Target, an ABM domain-containing protein from Rhodobacterales: MSVLERVRFKTIPGTNEAAFLKAAEATSIWAKQQPGFMYRTLVKDGDHWEDLVYWNNEANAKAAGEAFVRAPENAELGAMIAPDTVVMSHLPQMHEAYAKGY

Starting nanobody (VHH), numbered sequentially along the chain: EVQLVESGGGLVQAGGFLRLSCELRGSDRNANNVAWFRQAPGKEREFVAGMFRNPVIAEFVKGRFTISRDNAKSTVYLQMSSLKPEDTAIYFCARLEMSYSGGQLGIRMYWGRGTQVTVSS

Predicted structure:
């Protein structure tokens, strides 16, 4: 069953948004190489960010989480996340729909 | 256990240069994922440069600052040149640690006490 990996966090105060998004791009390049990766979008909610990643199953999502913290490509993004603000969950995908052309 | 000790700060005239050092001490002196931040009076702390897999330099200091590592000395250096009064701040080094357990991502930063850099016009 596909899962939504939902990671909600704040950046360290004063973090330049363009620099943060560039660091996120490096993590997308890395994530695309991980088994089970389907889709990622990174969105803002006020002073929070939500990183939303779809994986083809929970086992692959969790394996990617373990690999994430070991991959040096992800350290720049990690250094911009405010410690103790991270909330992470894995939510079963119960329904999906796409526009024509997807 | 790790302690980060910054040094090399001081008073310098505009256009000058300084080299800051961040020495890692203690039982775990791994100098991977060490970054420099700065905080000016009344401002938020901001990322300056980091030594990750590759060096990363913040855009606002690109071309003026560089970062390097000497693993034998467990030390990370911030080489600052073409200094401007707006570079005046306390400079902190920090080591990033990321962990993953039970489906949860952990982010920790071990901070030094900082070193003052003052750039006069």
């Amino acid at each position: 069953m596909s899962v939504l990996e939902r990671v909600r966090f704040k950046t360290i105060p004063g973090t330049n948004e363009a620099a943060f998004l560039k660091a996120a791009e490096a993590t997308s390049i890395w994530a695309k190489q991980q088994p089970g990766f389907m889709y990622r979008t990174l969105v803002k909610d006020g002073d929070h960010w939500e990183d939303l990643v779809y994986w083809n199953n929970e086992a692959n999502a969790k394996a990617a989480g373990e690999a994430f913290v070991r991959a040096p490509e992800n350290a720049e993004l990690g250094a911009m996340i405010a410690p103790d603000t991270v909330v992470m969950s894995h939510l079963p995908q119960m329904h999906e729909a796409y526009a024509k052309g997807y | 256990e790790v302690q980060l000790v910054e040094s090399g700060g001081g008073l310098v005239q505009a256009g000058g240069f300084l080299r800051l050092s961040c020495e890692l001490r203690g039982s775990d002196r791994n100098a991977n994922n060490v970054a420099w931040f700065r905080q000016a009076p009344g401002k938020e702390r901001e990322f300056v440069a980091g030594m990750f897999r590759n060096p990363v330099i913040a855009e606002f200091v690109k071309g003026r600052f560089t970062i390097s590592r000497d693993n034998a000395k467990s030390t990370v250096y911030l080489q600052m040149s073409s200094l401007k009064p707006e570079d005046t701040a306390i400079y902190f080094c920090a080591r990033l640690e990321m962990s993953y357990s039970g489906g949860q991502l952990g982010i920790r930063m071990y901070w030094g006490r900082g070193t003052q850099v003052t750039v006069s016009s």

All structures here were computed, and every effect on binding is a prediction drawn from those models, not a measurement.

## Step 1: Leu105Tyr

For the Leu105Tyr variant, we expected weaker binding than for the incumbent, which was then the starting design. In the binder's CDR3, Leu105 had rested against target Phe68 and Val86. Tyrosine kept Phe68, lost Val86, reached target Val7, Gly65, Val69 and Met88, and hydrogen-bonded to target Glu5. Elsewhere, binder Ile107 picked up target Ile81, while binder Arg53 stopped packing against target Glu73.

The longer contact list did not make a better design. The compact leucine may have suited this hydrophobic spot better than a ring carrying a polar hydroxyl.

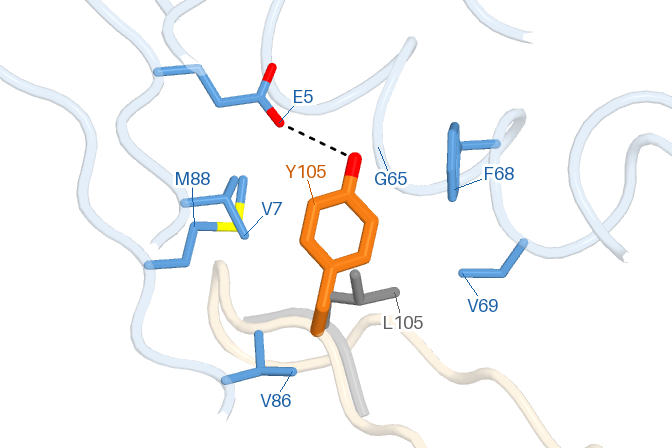
Leu105Tyr, with the old side chain in gray, the new one in orange and target residues, including Glu5, Phe68, Val86 and Met88, in blue. Throughout, dashed lines are the polar contacts of just the one model drawn; a bond that most other predictions lack is treated as absent in the text.

## Step 2: Met98Asn

Met98Asn left predicted affinity severely compromised. Met98, in CDR3, had lain against target Phe68, Val69 and Asn74. With asparagine, the complex could not be modelled with confidence, so there were no reliable new contacts to compare. A short polar amide was probably a poor substitute for a flexible, greasy side chain beside phenylalanine and valine.

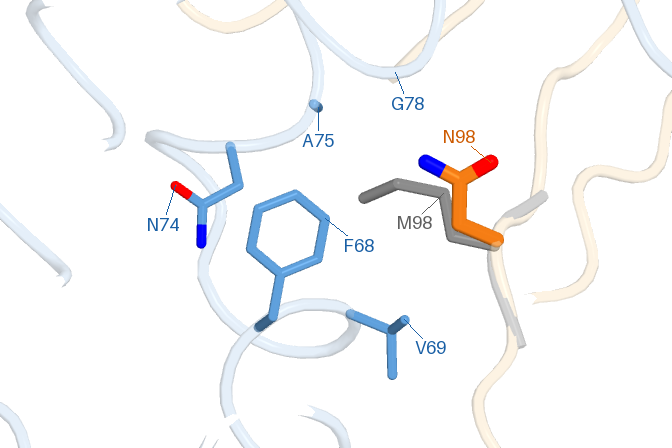
Met98Asn with target Phe68, Val69, Asn74, Ala75 and Gly78.

## Step 3: Met98Trp

Met98Trp seemed to hurt predicted binding badly. Tryptophan retained target Phe68 and Val69, added Leu77, Gly78 and Ile81, and hydrogen-bonded to the backbone of target Asn74. Its CDR3 neighbors changed partners too. Leu105 gained target Met88 and Ile107 gained target Gly78 and Ile81, but Leu96 lost target Ala75 and Gly78, and Tyr100 lost target Lys62.

The bulky indole may have made room for itself at the expense of the surrounding loop. Together with the asparagine result, this suggested that the position needed both methionine's nonpolar character and its slim shape.

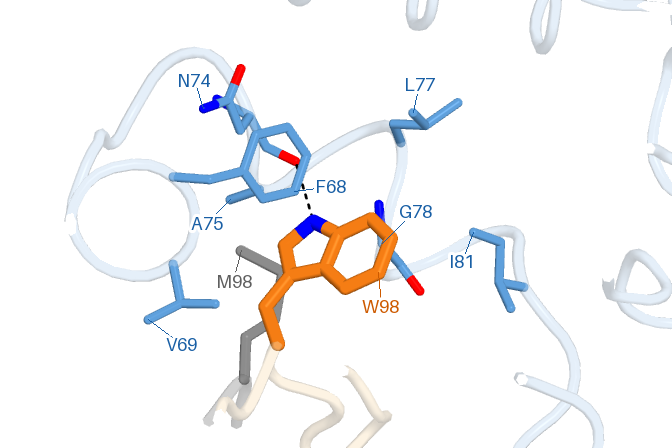
Met98Trp with target Phe68, Val69, Asn74, Leu77, Gly78 and Ile81.

## Step 4: Ile107Val

We expected the Ile107Val variant to bind less well than the incumbent. Ile107, in CDR3, had leaned on Pro83 in a target loop, whereas valine touched target Ile81 instead. The edit preserved hydrophobicity and branching but removed a carbon, and the shorter side chain probably covered this nonpolar patch less fully.

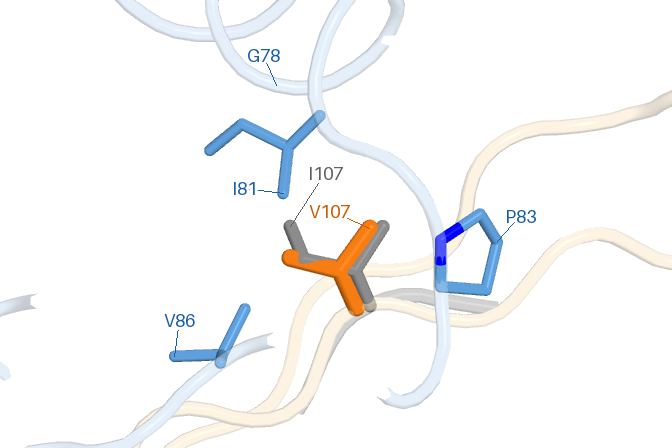
Ile107Val with target Gly78, Ile81, Pro83 and Val86.

## Step 5: Phe52Leu

With Phe52Leu, predicted affinity fell. In CDR2, Phe52 had lain across Ala75, Glu76 and Ala79 of a target helix. Leucine held Ala75 and Glu76 but no longer reached Ala79. Alanines leave a helix surface fairly flat and open, which a broad aromatic ring could plausibly cover better than a branched aliphatic chain.

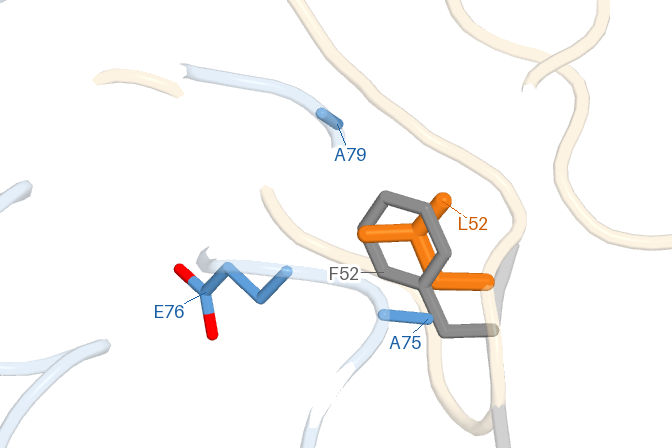
Phe52Leu with target Ala75, Glu76 and Ala79.

## Step 6: Phe52Ile

Phe52Ile appeared to weaken modelled binding. Isoleucine kept target Ala75 and gained Pro72, but gave up Glu76 and Ala79. The changes spread well beyond the edit: binder Arg53 lost both its packing and its salt bridge with target Glu73. In the framework, Phe37 moved from target Ile12 to Ala79, and Glu44 gained target Gly14 and Thr15. This pattern suggested that the ring at position 52 helped set how the whole nanobody sat on the target.

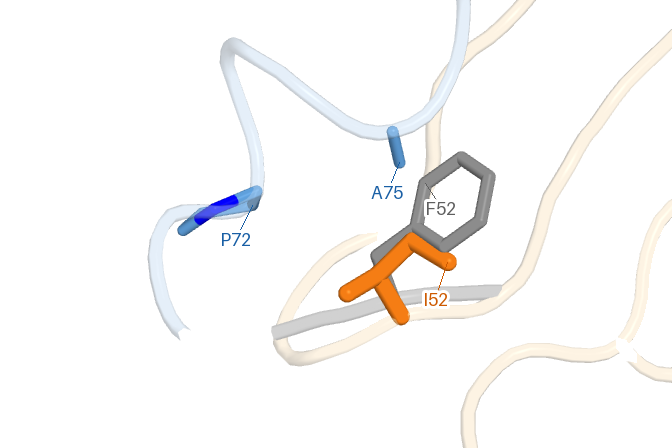
Phe52Ile, with the old binder laid onto the new pose, beside target Pro72 and Ala75.

## Step 7: Met109Phe

For Met109Phe, we expected stronger binding than the incumbent's. Met109, late in CDR3, had only grazed target Pro83. Phenylalanine packed against Pro83 and also against target Ile12 and Ala79, with no contacts lost elsewhere.

The ring appeared to fill an underused hydrophobic site where two target loops met a helix. Binder Phe37, Phe52, Leu96 and Ile107 already touched parts of that site, so the edit probably joined their contacts into a more continuous surface. Phe109 was carried forward in the new incumbent.

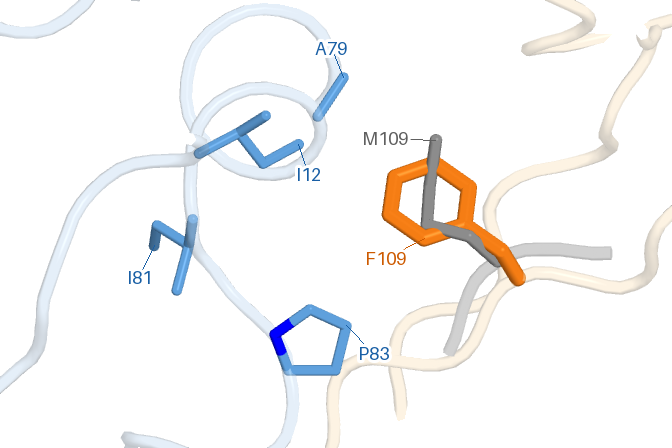
Met109Phe with target Ile12, Ala79, Ile81 and Pro83.

## Step 8: Tyr100Gly

Tyr100Gly lowered predicted affinity. Tyr100, in CDR3, had stretched along target Lys62, Gly65, Glu66 and Val69 and over to Met88 on a strand. Glycine barely brushed Gly65, Glu66 and Val69. Binder Met98 also lost target Asn74, and binder Gln104 lost its hydrogen bond to the backbone of target Met88.

A new hydrogen bond from the binder's Gly102 backbone to target Glu66, and a contact between binder Ile107 and target Gly78, did not compensate. Removing the ring probably cost both buried surface and support for the loop.

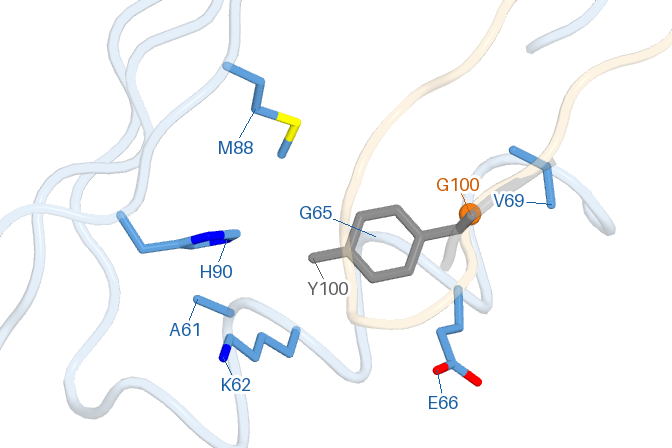
Tyr100Gly with target Lys62, Gly65, Glu66, Val69 and Met88.

## Step 9: Ile107Ser

Ile107Ser seemed to do heavy damage to predicted binding. In the incumbent carrying Phe109, binder Ile107 packed against both target Ile81 and Pro83, and serine hardly met either. A small hydroxyl-bearing side chain offered these nonpolar residues little. The penalty exceeded that of valine on the earlier design, consistent with a need for both reach and hydrophobicity here.

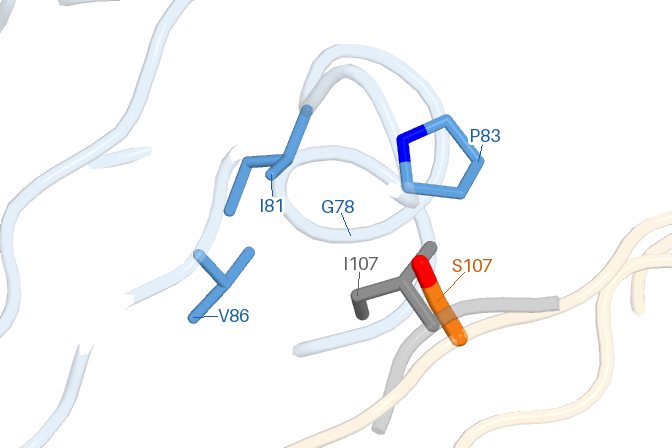
Ile107Ser with target Gly78, Ile81, Pro83 and Val86.

## Step 10: Arg53Lys

The Arg53Lys variant was expected to bind more tightly than the incumbent. Arg53, in CDR2, had packed against target Pro72 and Glu73 and formed a salt bridge with Glu73. Lysine retained the packing and the positive charge, but the salt bridge was no longer present.

The contacts did not explain the gain, though they showed that this particular salt bridge was dispensable in the model. Lys53 joined Phe109 in the new incumbent.

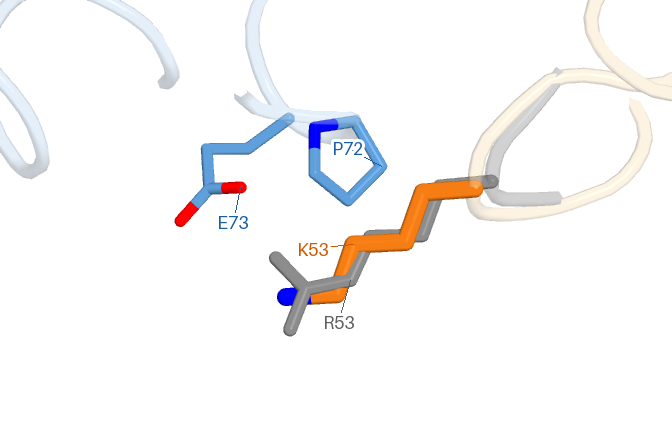
Arg53Lys with target Pro72 and Glu73.

## Step 11: Ser99Thr

Ser99Thr left predicted affinity essentially unaltered. Although it sat in CDR3 between the well-engaged Met98 and Tyr100, Ser99 only skimmed target Val69, and threonine did the same. The extra methyl apparently found nothing useful to pack against, and the edit was not kept.

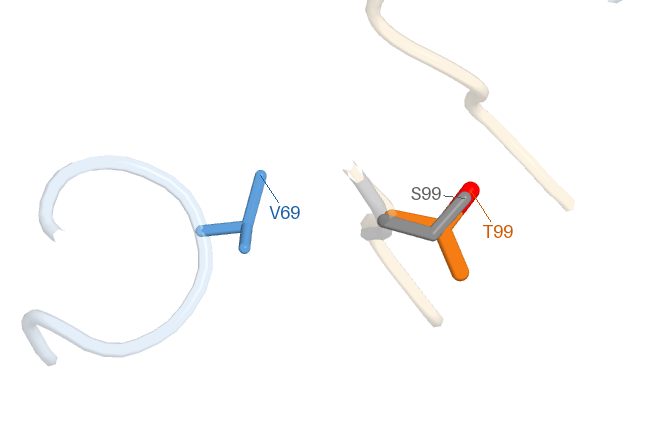
Ser99Thr with target Val69.

## Step 12: Ala31Val

Ala31Val looked neutral for modelled binding. Neither alanine nor valine at this CDR1 position made a lasting contact with the target. Added hydrophobic bulk probably had no partner there, and the incumbent stayed as it was.

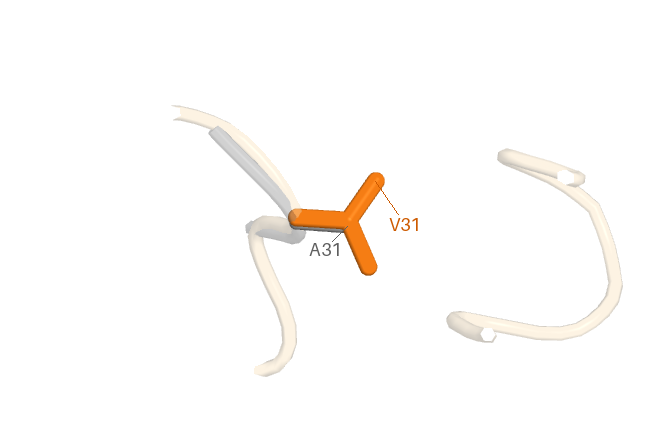
Ala31Val, with no target residue close enough to be drawn.

## Step 13: Glu97Gly

For Glu97Gly, we expected weaker binding than the incumbent's. Neither residue at this CDR3 position touched the target consistently, but after the edit the adjacent Met98 lost its contact with target Phe68. Glycine allows the backbone more freedom, so it may have loosened the stretch that presented Leu96 and Met98. Unlike position 31, this position mattered despite having no direct partner on the target.

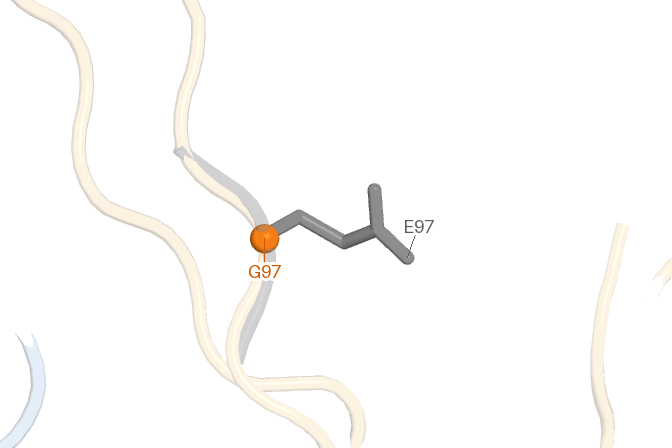
Glu97Gly, with no target residue near enough to appear.

## Step 14: Tyr100Leu

Predicted affinity dropped with Tyr100Leu. Leucine stayed against target Gly65 and Glu66 but lost Lys62, Val69 and Met88. Since glycine had also fallen short, the likely requirement was a long, flat side chain able to lie over the opening left by target Gly65 and span from helix to strand. Hydrophobicity alone did not seem sufficient.

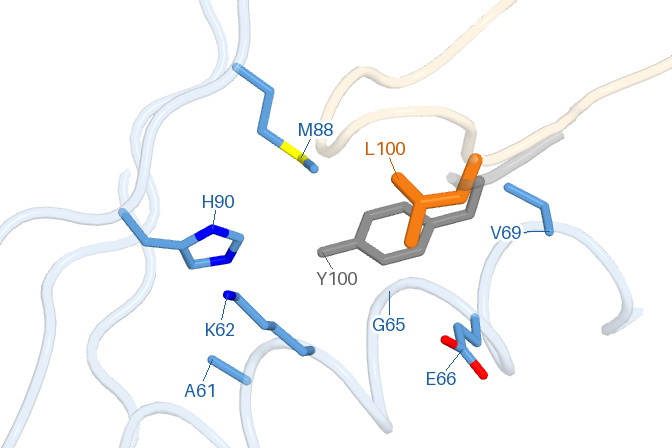
Tyr100Leu with target Lys62, Gly65, Glu66, Val69 and Met88.

## Step 15: Phe52Ile

Phe52Ile, now made on the incumbent carrying Lys53 and Phe109, seemed to hurt predicted binding severely. This time isoleucine kept the ring's partners, target Ala75, Glu76 and Ala79. However, binder Lys53 came away from target Pro72 and Glu73, and binder Leu105 lost target Val86. A new backbone-to-backbone hydrogen bond between framework Phe47 and target Pro13 did not offset this.

Touching the same residues was evidently not equivalent to fitting them in the same way. On both backgrounds, isoleucine disturbed the neighbor at position 53, which supported a role for the ring in seating CDR2.

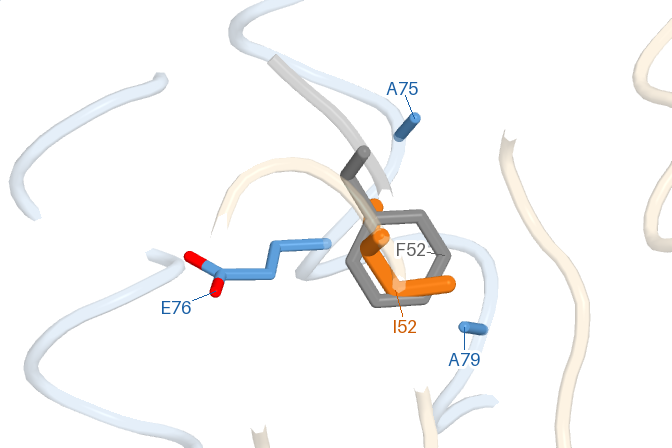
Phe52Ile with target Ala75, Glu76 and Ala79.

## Step 16: Phe109Met

We expected the Phe109Met variant to bind more weakly than the incumbent. Restoring methionine removed the packing against target Ile12 and Ala79 and left only a glancing contact with Pro83. This mirrored step 7 and indicated that the ring's predicted benefit persisted with Lys53 in place. Phe109 was retained.

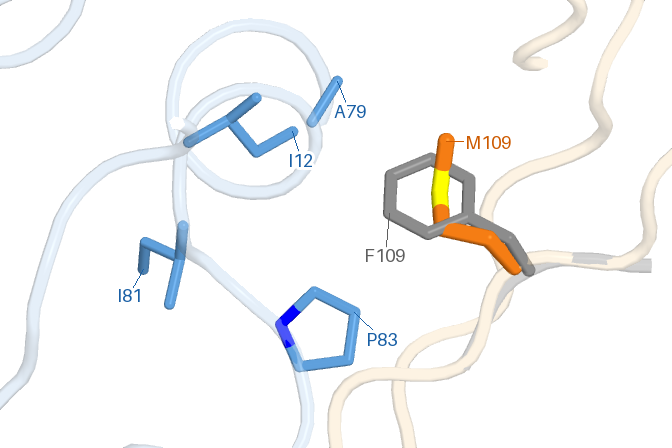
Phe109Met with target Ile12, Ala79, Ile81 and Pro83.

## The resulting design

The best design overall carried Arg53Lys/Met109Phe. It was predicted to bind far better than the starting nanobody, and its interface was modelled with confidence.

Final sequence: EVQLVESGGGLVQAGGFLRLSCELRGSDRNANNVAWFRQAPGKEREFVAGMFKNPVIAEFVKGRFTISRDNAKSTVYLQMSSLKPEDTAIYFCARLEMSYSGGQLGIRFYWGRGTQVTVSS

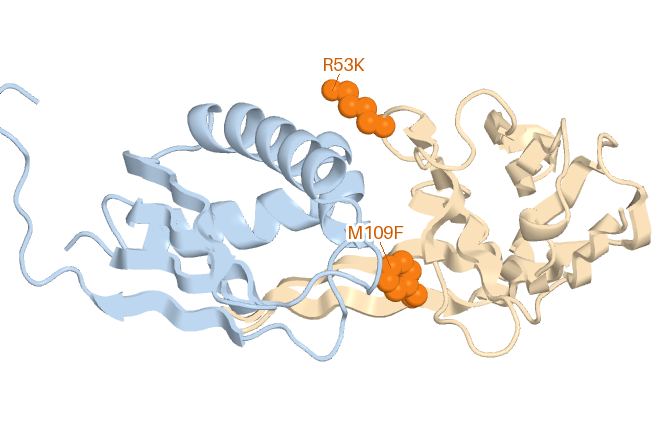
The whole final complex, with the target in pale blue, the binder in pale orange and the side chains of Lys53 and Phe109 as orange spheres.

## What the target wanted

The predictions favored close, largely hydrophobic coverage of the target's helical surface from Lys62 to Ala79, extended to the nearby Ile12, Ile81, Pro83, Val86 and Met88. Aromatic rings were preferred at three binder positions: Phe52 over target Ala75, Glu76 and Ala79, Tyr100 from target Lys62 across to Met88, and Phe109 among target Ile12, Ala79 and Pro83. Other sites favored nonaromatic, nonpolar side chains of the right size, namely Met98 against target Phe68 and Val69, Leu105 against target Phe68 and Val86, and Ile107 against target Ile81 and Pro83. At binder position 53, lysine was preferred to arginine even without a salt bridge.

Binder Asn33, Phe37, Glu44, Val56, Leu96 and Gln104 also contacted the target, but none was edited, so their preferences remained unknown. Positions 31 and 99 tolerated small changes without benefit.

The predictions argued against small polar residues at binder positions 98 and 107, shortening Ile107, bulky rings at 98 and 105, removing the rings at 52, 100 or 109, and glycine at 97. New contacts and hydrogen bonds were poor guides on their own, since the variants that gained them while displacing established packing were predicted to bind less well.